Interviewer: The target is a gelsolin-like domain-containing protein from a Candidatus Lokiarchaeota archaeon: MSMLEKQFLLFKIEEENEDFVEIEVEDGPIHMLLDKFFIFIIVDPEEKKIWIWHGENASIRKKFIAAQKAPEIRDNYGVDFKITAIDEGSEPSEFKKLVGL

The starting antibody Fv, numbered sequentially along its heavy (H:) and light (L:) chains, is: VH: QVQLVESGGGVVRPGRSLRLSCAASGFSLLIYDMNWVRQAPGKGLEWVAYIDGIRGKKYYRDSVKGRFTISRDDSKNTLYLQMNSLRTEDTAVYYCARALLIITISGKKIDILSVWGLGTTVTVSS VL: DIVMTQSPLSLSVTPGEPASISCRSSQSIQDSYGNNFLDWYLQKPGHSPQLLIYLASNRASGVPDRFSGSGSGTEYTLKISRVEAEDVGVYYCMQTLEWPWTFGQGTKLEIK

In silico complex, binder last:
């Protein structure tokens, strides 16, 4: 039997070094960990998707860094992963389901 | 509660086999990079084997390559180290470790061994 | 293999005084972006190792600010500004730039 609940990785951009650091996800909706001042990366291995979520107040510099590095982020997980950049307030329903919005 | 508990250690003669288990709780080990690290009595730490969480790519130190196999069982949330053709120099406490993941400014994934199990002892002696 | 060499191998410190441990790699473990692939671990007596510092200078969650790391290229240092009794154990550096990942031989810290 396969138990595949919570089969994803969540990363938050670290403000000073601008590295994305994994955040351990506890029980509860993931959207509560998202913060409008930051950028988050969500890796969904089951759907082979990488979401780059932009908080509405995240700086242009943070957005540029995330976009510039997207291909190398994908390469860590596989060339068949799809990267989608999305903005707070415009999240697609697939993403809303994933994070509990 | 994130936790790793190793088992399967014991005393065996050279040339025999053992399978170590590392039971994970509080997270799914399927998506995390996992490692085995060993420590011979009175000695330092030595990295042994690695498995990439999502891609499943494996790496081994040269001295165990061909004899040891790292693997996992998704249905049991358990990491394994199959140790064949054991030698006296394989005598050690074996730890499993889960990575904290960082994606650097260059976009590269880096593994940081943040969660360690309690260890299980393997003694290989005649 | 990248050889990691720690110095000193043993250290005896009066409580409240500073301590410094160095780690040298046989080749650079810094990448072209300036990331230093060097982590520090502490193994307290009778316990499993625990992460202290990652990427040369970043403290892991829950690690006191009296611990600091520095260095680049081939030379790295762990400093404890004021040693406490709970800091006793063996300190290991580890490189993760290249396979196989390798540890230093360890530095035992004791209280005088």
């Amino acid at each position: 039997m396969s138990m595949l609940e919570k089969q994803f990785l969540l990363f938050k951009i670290e403000e000073e070094n601008e590295d994305f650091v994994e955040i351990e996800v506890e029980d509860g909706p993931i959207h509560m960990l998202l913060d409008k001042f930051f950028i988050f990366i969500i890796v969904d291995p089951e759907e082979k998707k990488i979401w780059i979520w932009h908080g509405e107040n995240a700086s242009i510099r943070k957005k540029f860094i995330a976009a510039q590095k997207a291909p190398e982020i994908r390469d860590n997980y596989g060339v068949d992963f799809k990267i989608t950049a999305i903005d707070e307030g415009s999240e697609p329903s697939e993403f809303k389901k994933l994070v509990g919005l | 509660q994130v936790q790793l508990v190793e088992s399967g250690g014991g005393v065996v003669r050279p040339g025999r086999s053992l399978r170590l288990s590392c039971a994970a709780s509080g997270f799914s080990l399927l998506i995390y990079d996992m490692n085995w690290v060993r420590q011979a009595p009175g000695k330092g730490l030595e990295w042994v084997a690695y498995i990439d969480g999502i891609r499943g790519k494996k790496y081994y130190r040269d001295s165990v390559k061909g004899r040891f196999t790292i693997s996992r069982d998704d249905s049991k949330n358990t990491l394994y180290l199959q140790m064949n053709s054991l030698r006296t120099e394989d005598t050690a406490v074996y730890y499993c470790a889960r990575a904290l993941l960082i994606i650097t400014i260059s976009g590269k994934k880096i593994d940081i061994l943040s969660v360690w199990g309690l260890g299980t002892t393997v003694t290989v002696s005649s | 293999d990248i050889v990691m060499t720690q110095s000193p191998l043993s250290l005896s410190v009066t409580p409240g005084e500073p301590a410094s441990i160095s780690c040298r790699s046989s080749q650079s473990i810094q990448d072209s972006y300036g990331n230093n692939f060097l982590d520090w671990y502490l193994q307290k007596p009778g316990h499993s190792p625990q992460l202290l510092i990652y990427l040369a200078s970043n403290r892991a969650s829950g690690v006191p600010d009296r611990f600091s790391g520095s260095g680049s290229g081939t030379e790295y240092t762990l400093k404890i500004s004021r040693v406490e009794a709970e800091d006793v154990g063996v300190y290991y550096c580890m490189q993760t730039l290249e396979w196989p990942w390798t540890f230093g031989q360890g530095t035992k810290l004791e209280i005088k």

All structures and binding outcomes here are computed rather than measured.

What happens with H: leucine 101 to lysine plus L: asparagine 58 to tyrosine?

Designer: Computed binding goes down sharply, and the variant cannot be placed reliably on the target. In the baseline, H:Leu101 rests against target Leu9 and Phe11, while L:Asn58 hydrogen-bonds to target Asn17. A charge probably suits that hydrophobic patch poorly, but either substitution could be responsible.

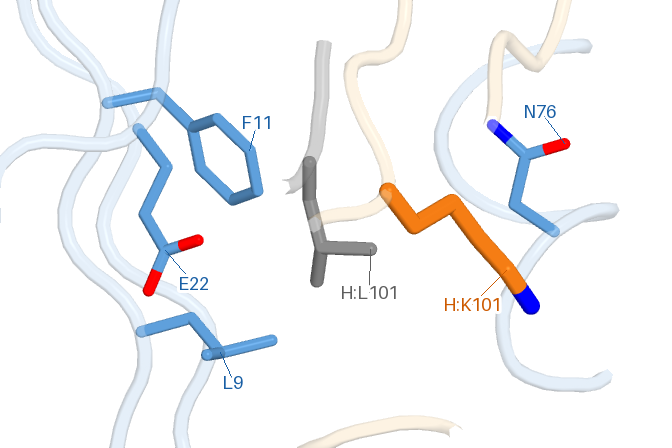
H: leucine 101 to lysine, overlaid on the baseline pose, with the old side chain gray, the new one orange, and target Leu9, Phe11 and Glu22 blue. Here and below, any dashes link polar atoms that lie close in one sampled model; the text counts only contacts that most of the models share.

Interviewer: What about H: isoleucine 31 to glutamine?

Designer: Predicted binding is greatly reduced, with no dependable pose. The isoleucine in CDR-H1 nestles against target Gln7, Phe8, Leu9 and Pro45. A polar amide is likely a poor match for this mostly nonpolar surface.

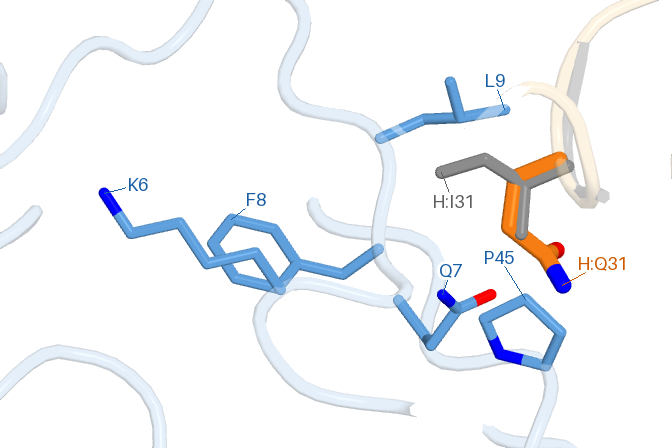
H: isoleucine 31 to glutamine, overlaid on the baseline pose beside target Phe8, Leu9 and Pro45.

Interviewer: And H: isoleucine 31 to proline?

Designer: The predicted effect is strongly negative, and the pose is again uncertain. Proline is nonpolar, but its ring restricts the backbone and probably cannot fill the space isoleucine occupies.

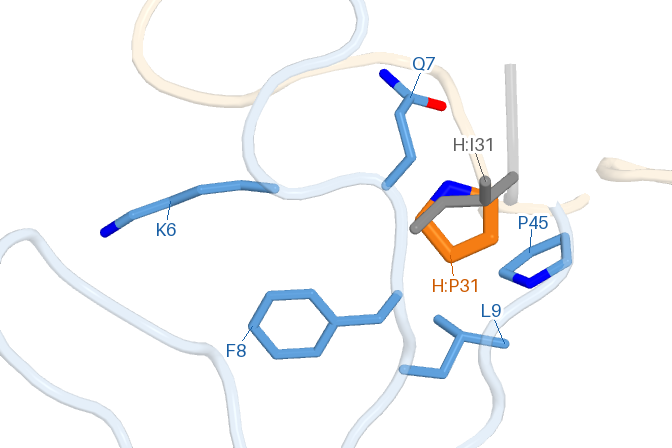
H: isoleucine 31 to proline, overlaid on the baseline pose beside target Phe8, Leu9 and Pro45.

Interviewer: How does H: tyrosine 32 to arginine fare?

Designer: Computed binding goes up greatly. The tyrosine touches target Leu9 and hydrogen-bonds to target Glu22, whereas arginine forms a salt bridge with that glutamate. Pairing the charges apparently outweighs losing the ring's packing and a hydrogen bond from H:Arg55 to the backbone of target Asp75. This becomes the baseline.

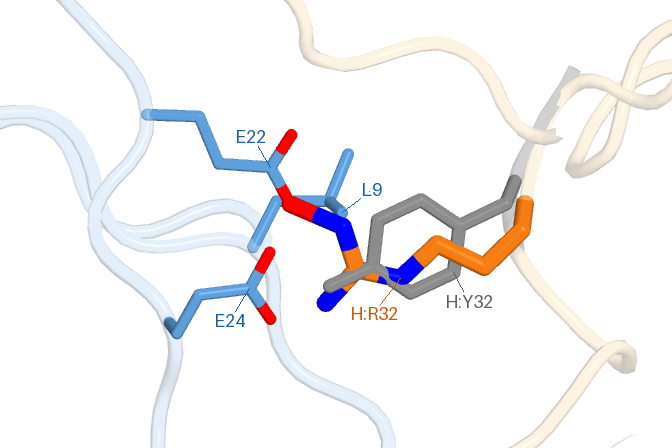
H: tyrosine 32 to arginine, with target Leu9, Glu22 and Glu24.

Interviewer: The next step pairs H: arginine 98 to asparagine with H: threonine 104 to glutamate. What follows?

Designer: The pair is predicted to diminish binding severely, leaving no reliable pose. Both sit in CDR-H3. Asparagine cannot reproduce the arginine's salt bridge to target Glu24, and glutamate adds negative charge where threonine grazes target Asp19. Either could hurt against these acidic residues.

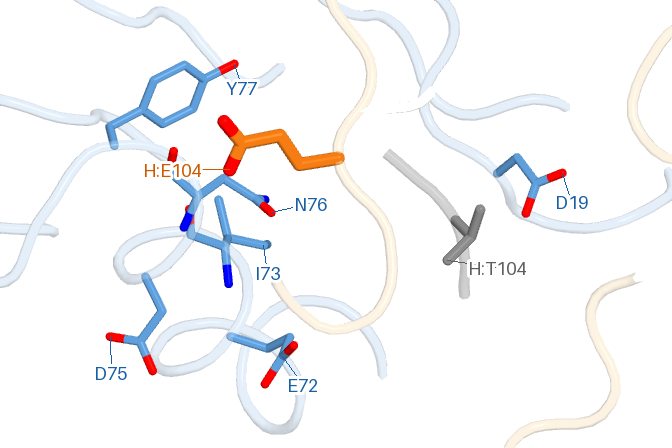
H: threonine 104 to glutamate, overlaid on the baseline pose near target Asp19, Glu72 and Asn76.

Interviewer: What does H: arginine 55 to glutamine do?

Designer: Predicted binding is essentially unchanged. Both side chains lie against target Tyr77, suggesting that this CDR-H2 position does not need a charge. The baseline keeps arginine.

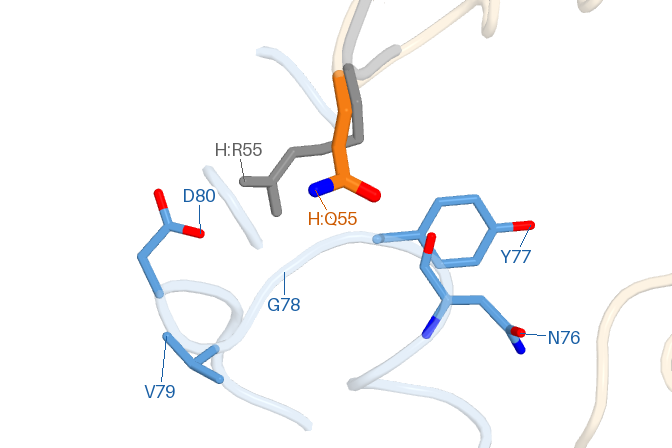
H: arginine 55 to glutamine, with target Asn76, Tyr77 and Gly78.

Interviewer: And H: isoleucine 31 to serine?

Designer: Computed binding goes down steeply. Serine only brushes target Leu9 and Pro45, and H:Leu101 also loses its contact with that leucine. Together with glutamine and proline, this suggests the site needs a sizeable hydrophobic side chain.

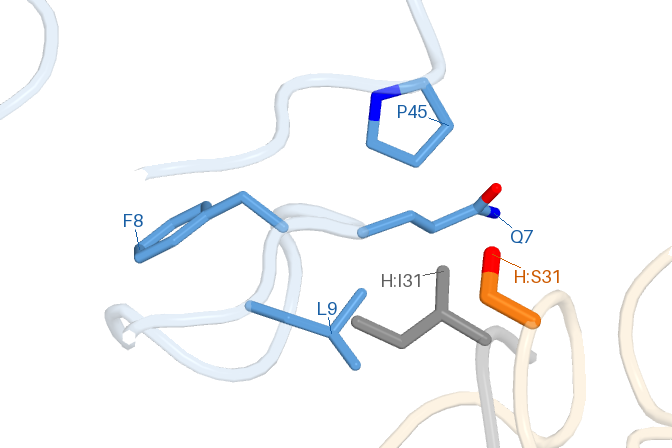
H: isoleucine 31 to serine, with target Gln7, Phe8, Leu9 and Pro45.

Interviewer: What about H: isoleucine 102 to lysine with H: isoleucine 103 to methionine?

Designer: Predicted binding is much reduced. The lysine keeps contact with target Asp19 and Val21 and adds salt bridges to target Glu14 and Asp19. The methionine still meets target Phe11 and Ile73 and now leans on target Phe20. Elsewhere, target Leu9 trades H:Leu101 for H:Arg32, and H:Lys109 leaves target Tyr77. These contacts do not readily explain so large a drop.

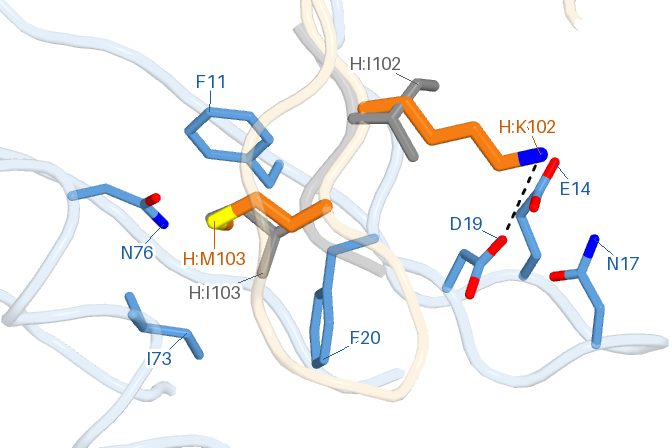
H: isoleucine 102 to lysine and H: isoleucine 103 to methionine, with target Phe11, Glu14, Asp19, Phe20 and Ile73.

Interviewer: How about H: leucine 30 to threonine with H: isoleucine 103 to valine?

Designer: This step has a strongly negative predicted effect. Threonine gives up the leucine's contact with target Gln7. Valine still reaches target Phe11 and Ile73, though with one carbon fewer it may fit more loosely. H:Arg55 gains hydrogen bonds to the target backbone, apparently without compensating. The step cannot separate the two substitutions.

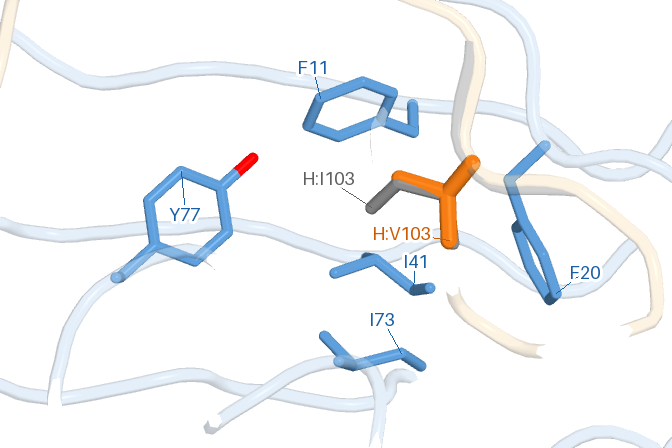
H: isoleucine 103 to valine, with target Phe11, Phe20, Ile41 and Ile73.

Interviewer: What comes of H: arginine 55 to tryptophan?

Designer: It is predicted to diminish binding greatly. Tryptophan stays against target Tyr77 and hydrogen-bonds to the backbone of target Asn76. However, H:Ile54 loses target Phe81, and H:Leu101 loses its packing with target Leu9 and Glu22. The bulky ring may shift how the antibody sits.

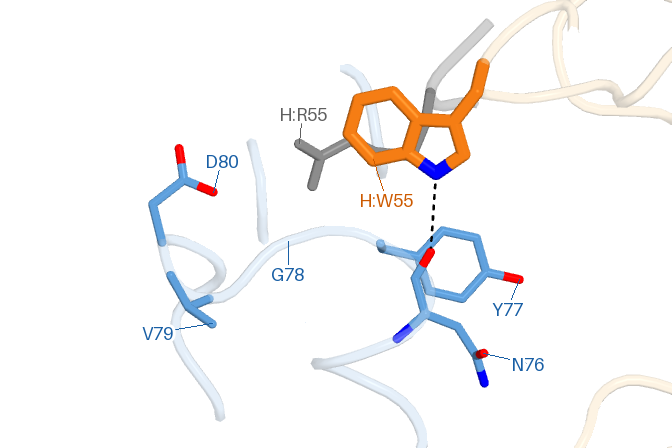
H: arginine 55 to tryptophan, with target Asn76, Tyr77 and Gly78.

Interviewer: And H: isoleucine 105 to tyrosine with H: lysine 109 to methionine?

Designer: Computed binding goes down by a wide margin. Tyrosine preserves the backbone hydrogen bond to target Asp19. Methionine still touches target Asn76 and Tyr77 but lacks the lysine's backbone hydrogen bond to that asparagine. H:Ile54, H:Arg55 and H:Leu101 each lose a contact too, so the pair may loosen the wider interface.

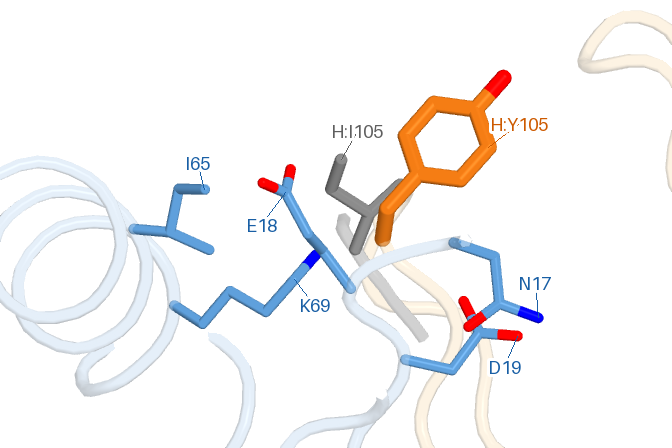
H: isoleucine 105 to tyrosine, with target Glu18, Asp19 and Lys69.

Interviewer: What about H: isoleucine 105 to glutamate with L: phenylalanine 37 to tyrosine?

Designer: Predicted binding is improved, and both substitutions enter the baseline. H:Glu105 keeps the backbone hydrogen bond to target Asp19 and adds one to target Lys69, although it sits near the like charge of target Glu18. Neither version of the light-chain residue touches the target consistently. The added bond may help, but neither substitution can be credited alone.

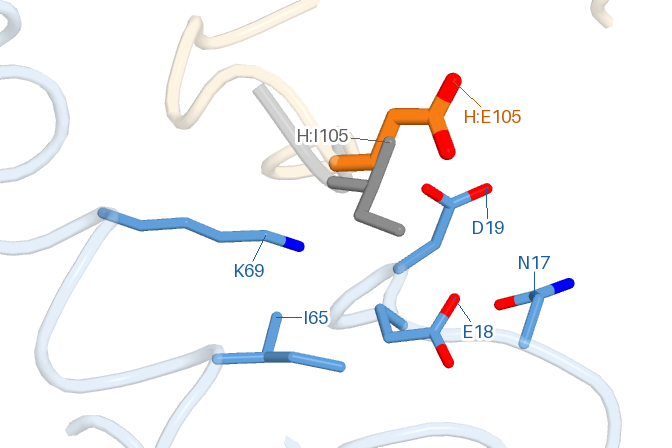
H: isoleucine 105 to glutamate, with target Glu18, Asp19 and Lys69.

Interviewer: How does L: asparagine 35 to lysine fare?

Designer: It is predicted to boost binding and joins the baseline. The asparagine in CDR-L1 has no lasting target contact, while the longer, positive lysine forms a salt bridge with target Asp19. That plausibly outweighs the losses, which include two backbone hydrogen bonds from CDR-H3 to target Lys69.

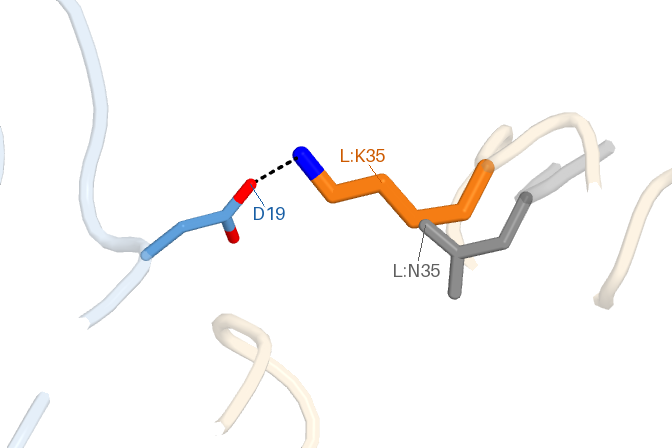
L: asparagine 35 to lysine, with target Asp19.

Interviewer: What does H: arginine 55 to tyrosine do?

Designer: Predicted binding is sharply reduced. Packing against target Tyr77 gives way to a hydrogen bond with its backbone. H:Lys109 also comes away from that residue, and H:Ile54 from target Pro45. As with tryptophan, a rigid ring seems to disturb neighbours that flexible arginine and glutamine accommodate.

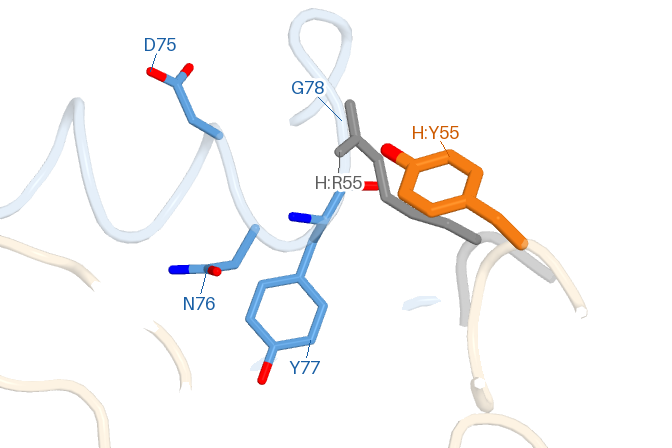
H: arginine 55 to tyrosine, with target Asp75, Asn76 and Tyr77.

Interviewer: And H: isoleucine 103 to valine by itself?

Designer: The predicted effect is strongly negative. In this baseline, isoleucine reaches target Phe11, Ile41 and Ile73. Valine touches only the last, although the backbone hydrogen bond with target Phe20 survives. Some packing elsewhere is lost as well. The shorter side chain appears to underfill this hydrophobic pocket.

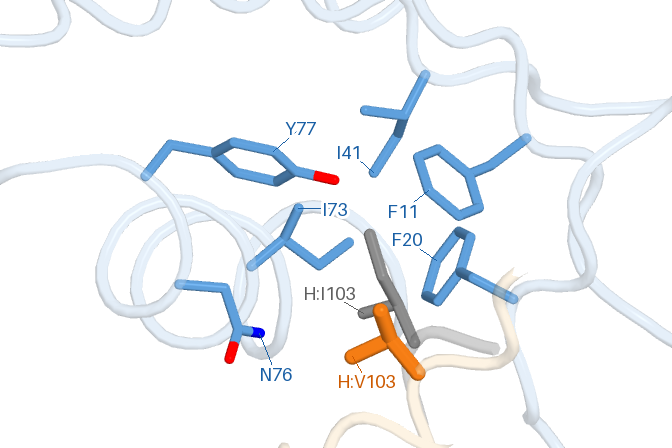
H: isoleucine 103 to valine, with target Phe11, Phe20, Ile41 and Ile73.

Interviewer: Which design ranks highest overall?

Designer: The one combining H: tyrosine 32 to arginine, H: isoleucine 105 to glutamate, L: asparagine 35 to lysine and L: phenylalanine 37 to tyrosine. Its predicted binding is greatly improved over the start, and its interface is modelled with confidence.

Its sequence is: VH: QVQLVESGGGVVRPGRSLRLSCAASGFSLLIRDMNWVRQAPGKGLEWVAYIDGIRGKKYYRDSVKGRFTISRDDSKNTLYLQMNSLRTEDTAVYYCARALLIITESGKKIDILSVWGLGTTVTVSS VL: DIVMTQSPLSLSVTPGEPASISCRSSQSIQDSYGKNYLDWYLQKPGHSPQLLIYLASNRASGVPDRFSGSGSGTEYTLKISRVEAEDVGVYYCMQTLEWPWTFGQGTKLEIK

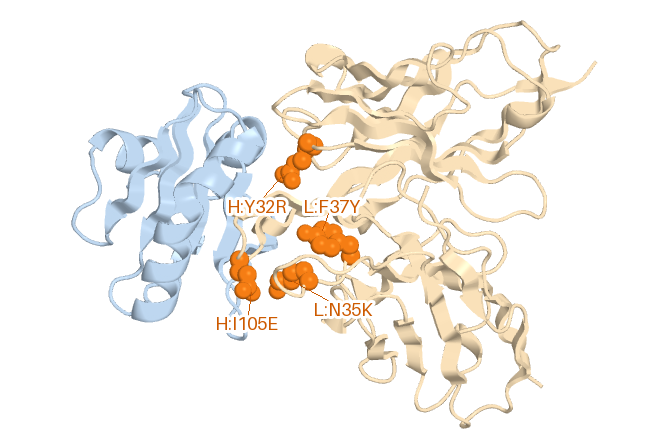
The whole final complex, with the target pale blue, the binder pale orange and side chains that differ from the start as orange spheres.

Interviewer: What does this target want from a binder?

Designer: The predictions favor a closely fitted hydrophobic core. H:Ile31 covers target Phe8, Leu9 and Pro45, and H:Ile54 meets target Pro45, Tyr77 and Phe81. H:Leu101 lies against target Leu9 and Phe11, while H:Ile103 fits among target Phe11, Ile41 and Ile73. These two CDR-H3 residues also pair their backbones with the target strand at Glu22 and Phe20.

Around that core, they favor positive side chains that reach particular acids: H:Arg32 for target Glu22, H:Arg98 for target Glu24 and L:Lys35 for target Asp19. Beside target Tyr77, flexible arginine or glutamine suits H:55.

They disfavor glutamine, serine or proline at H:31, large aromatics at H:55 and valine at H:103. Lysine at H:101 and the loss of H:Arg98 also look risky, though each appears only alongside another substitution. Extra salt bridges or hydrogen bonds are no guarantee, since several variants gain them, lose packing elsewhere and are predicted to bind far more weakly.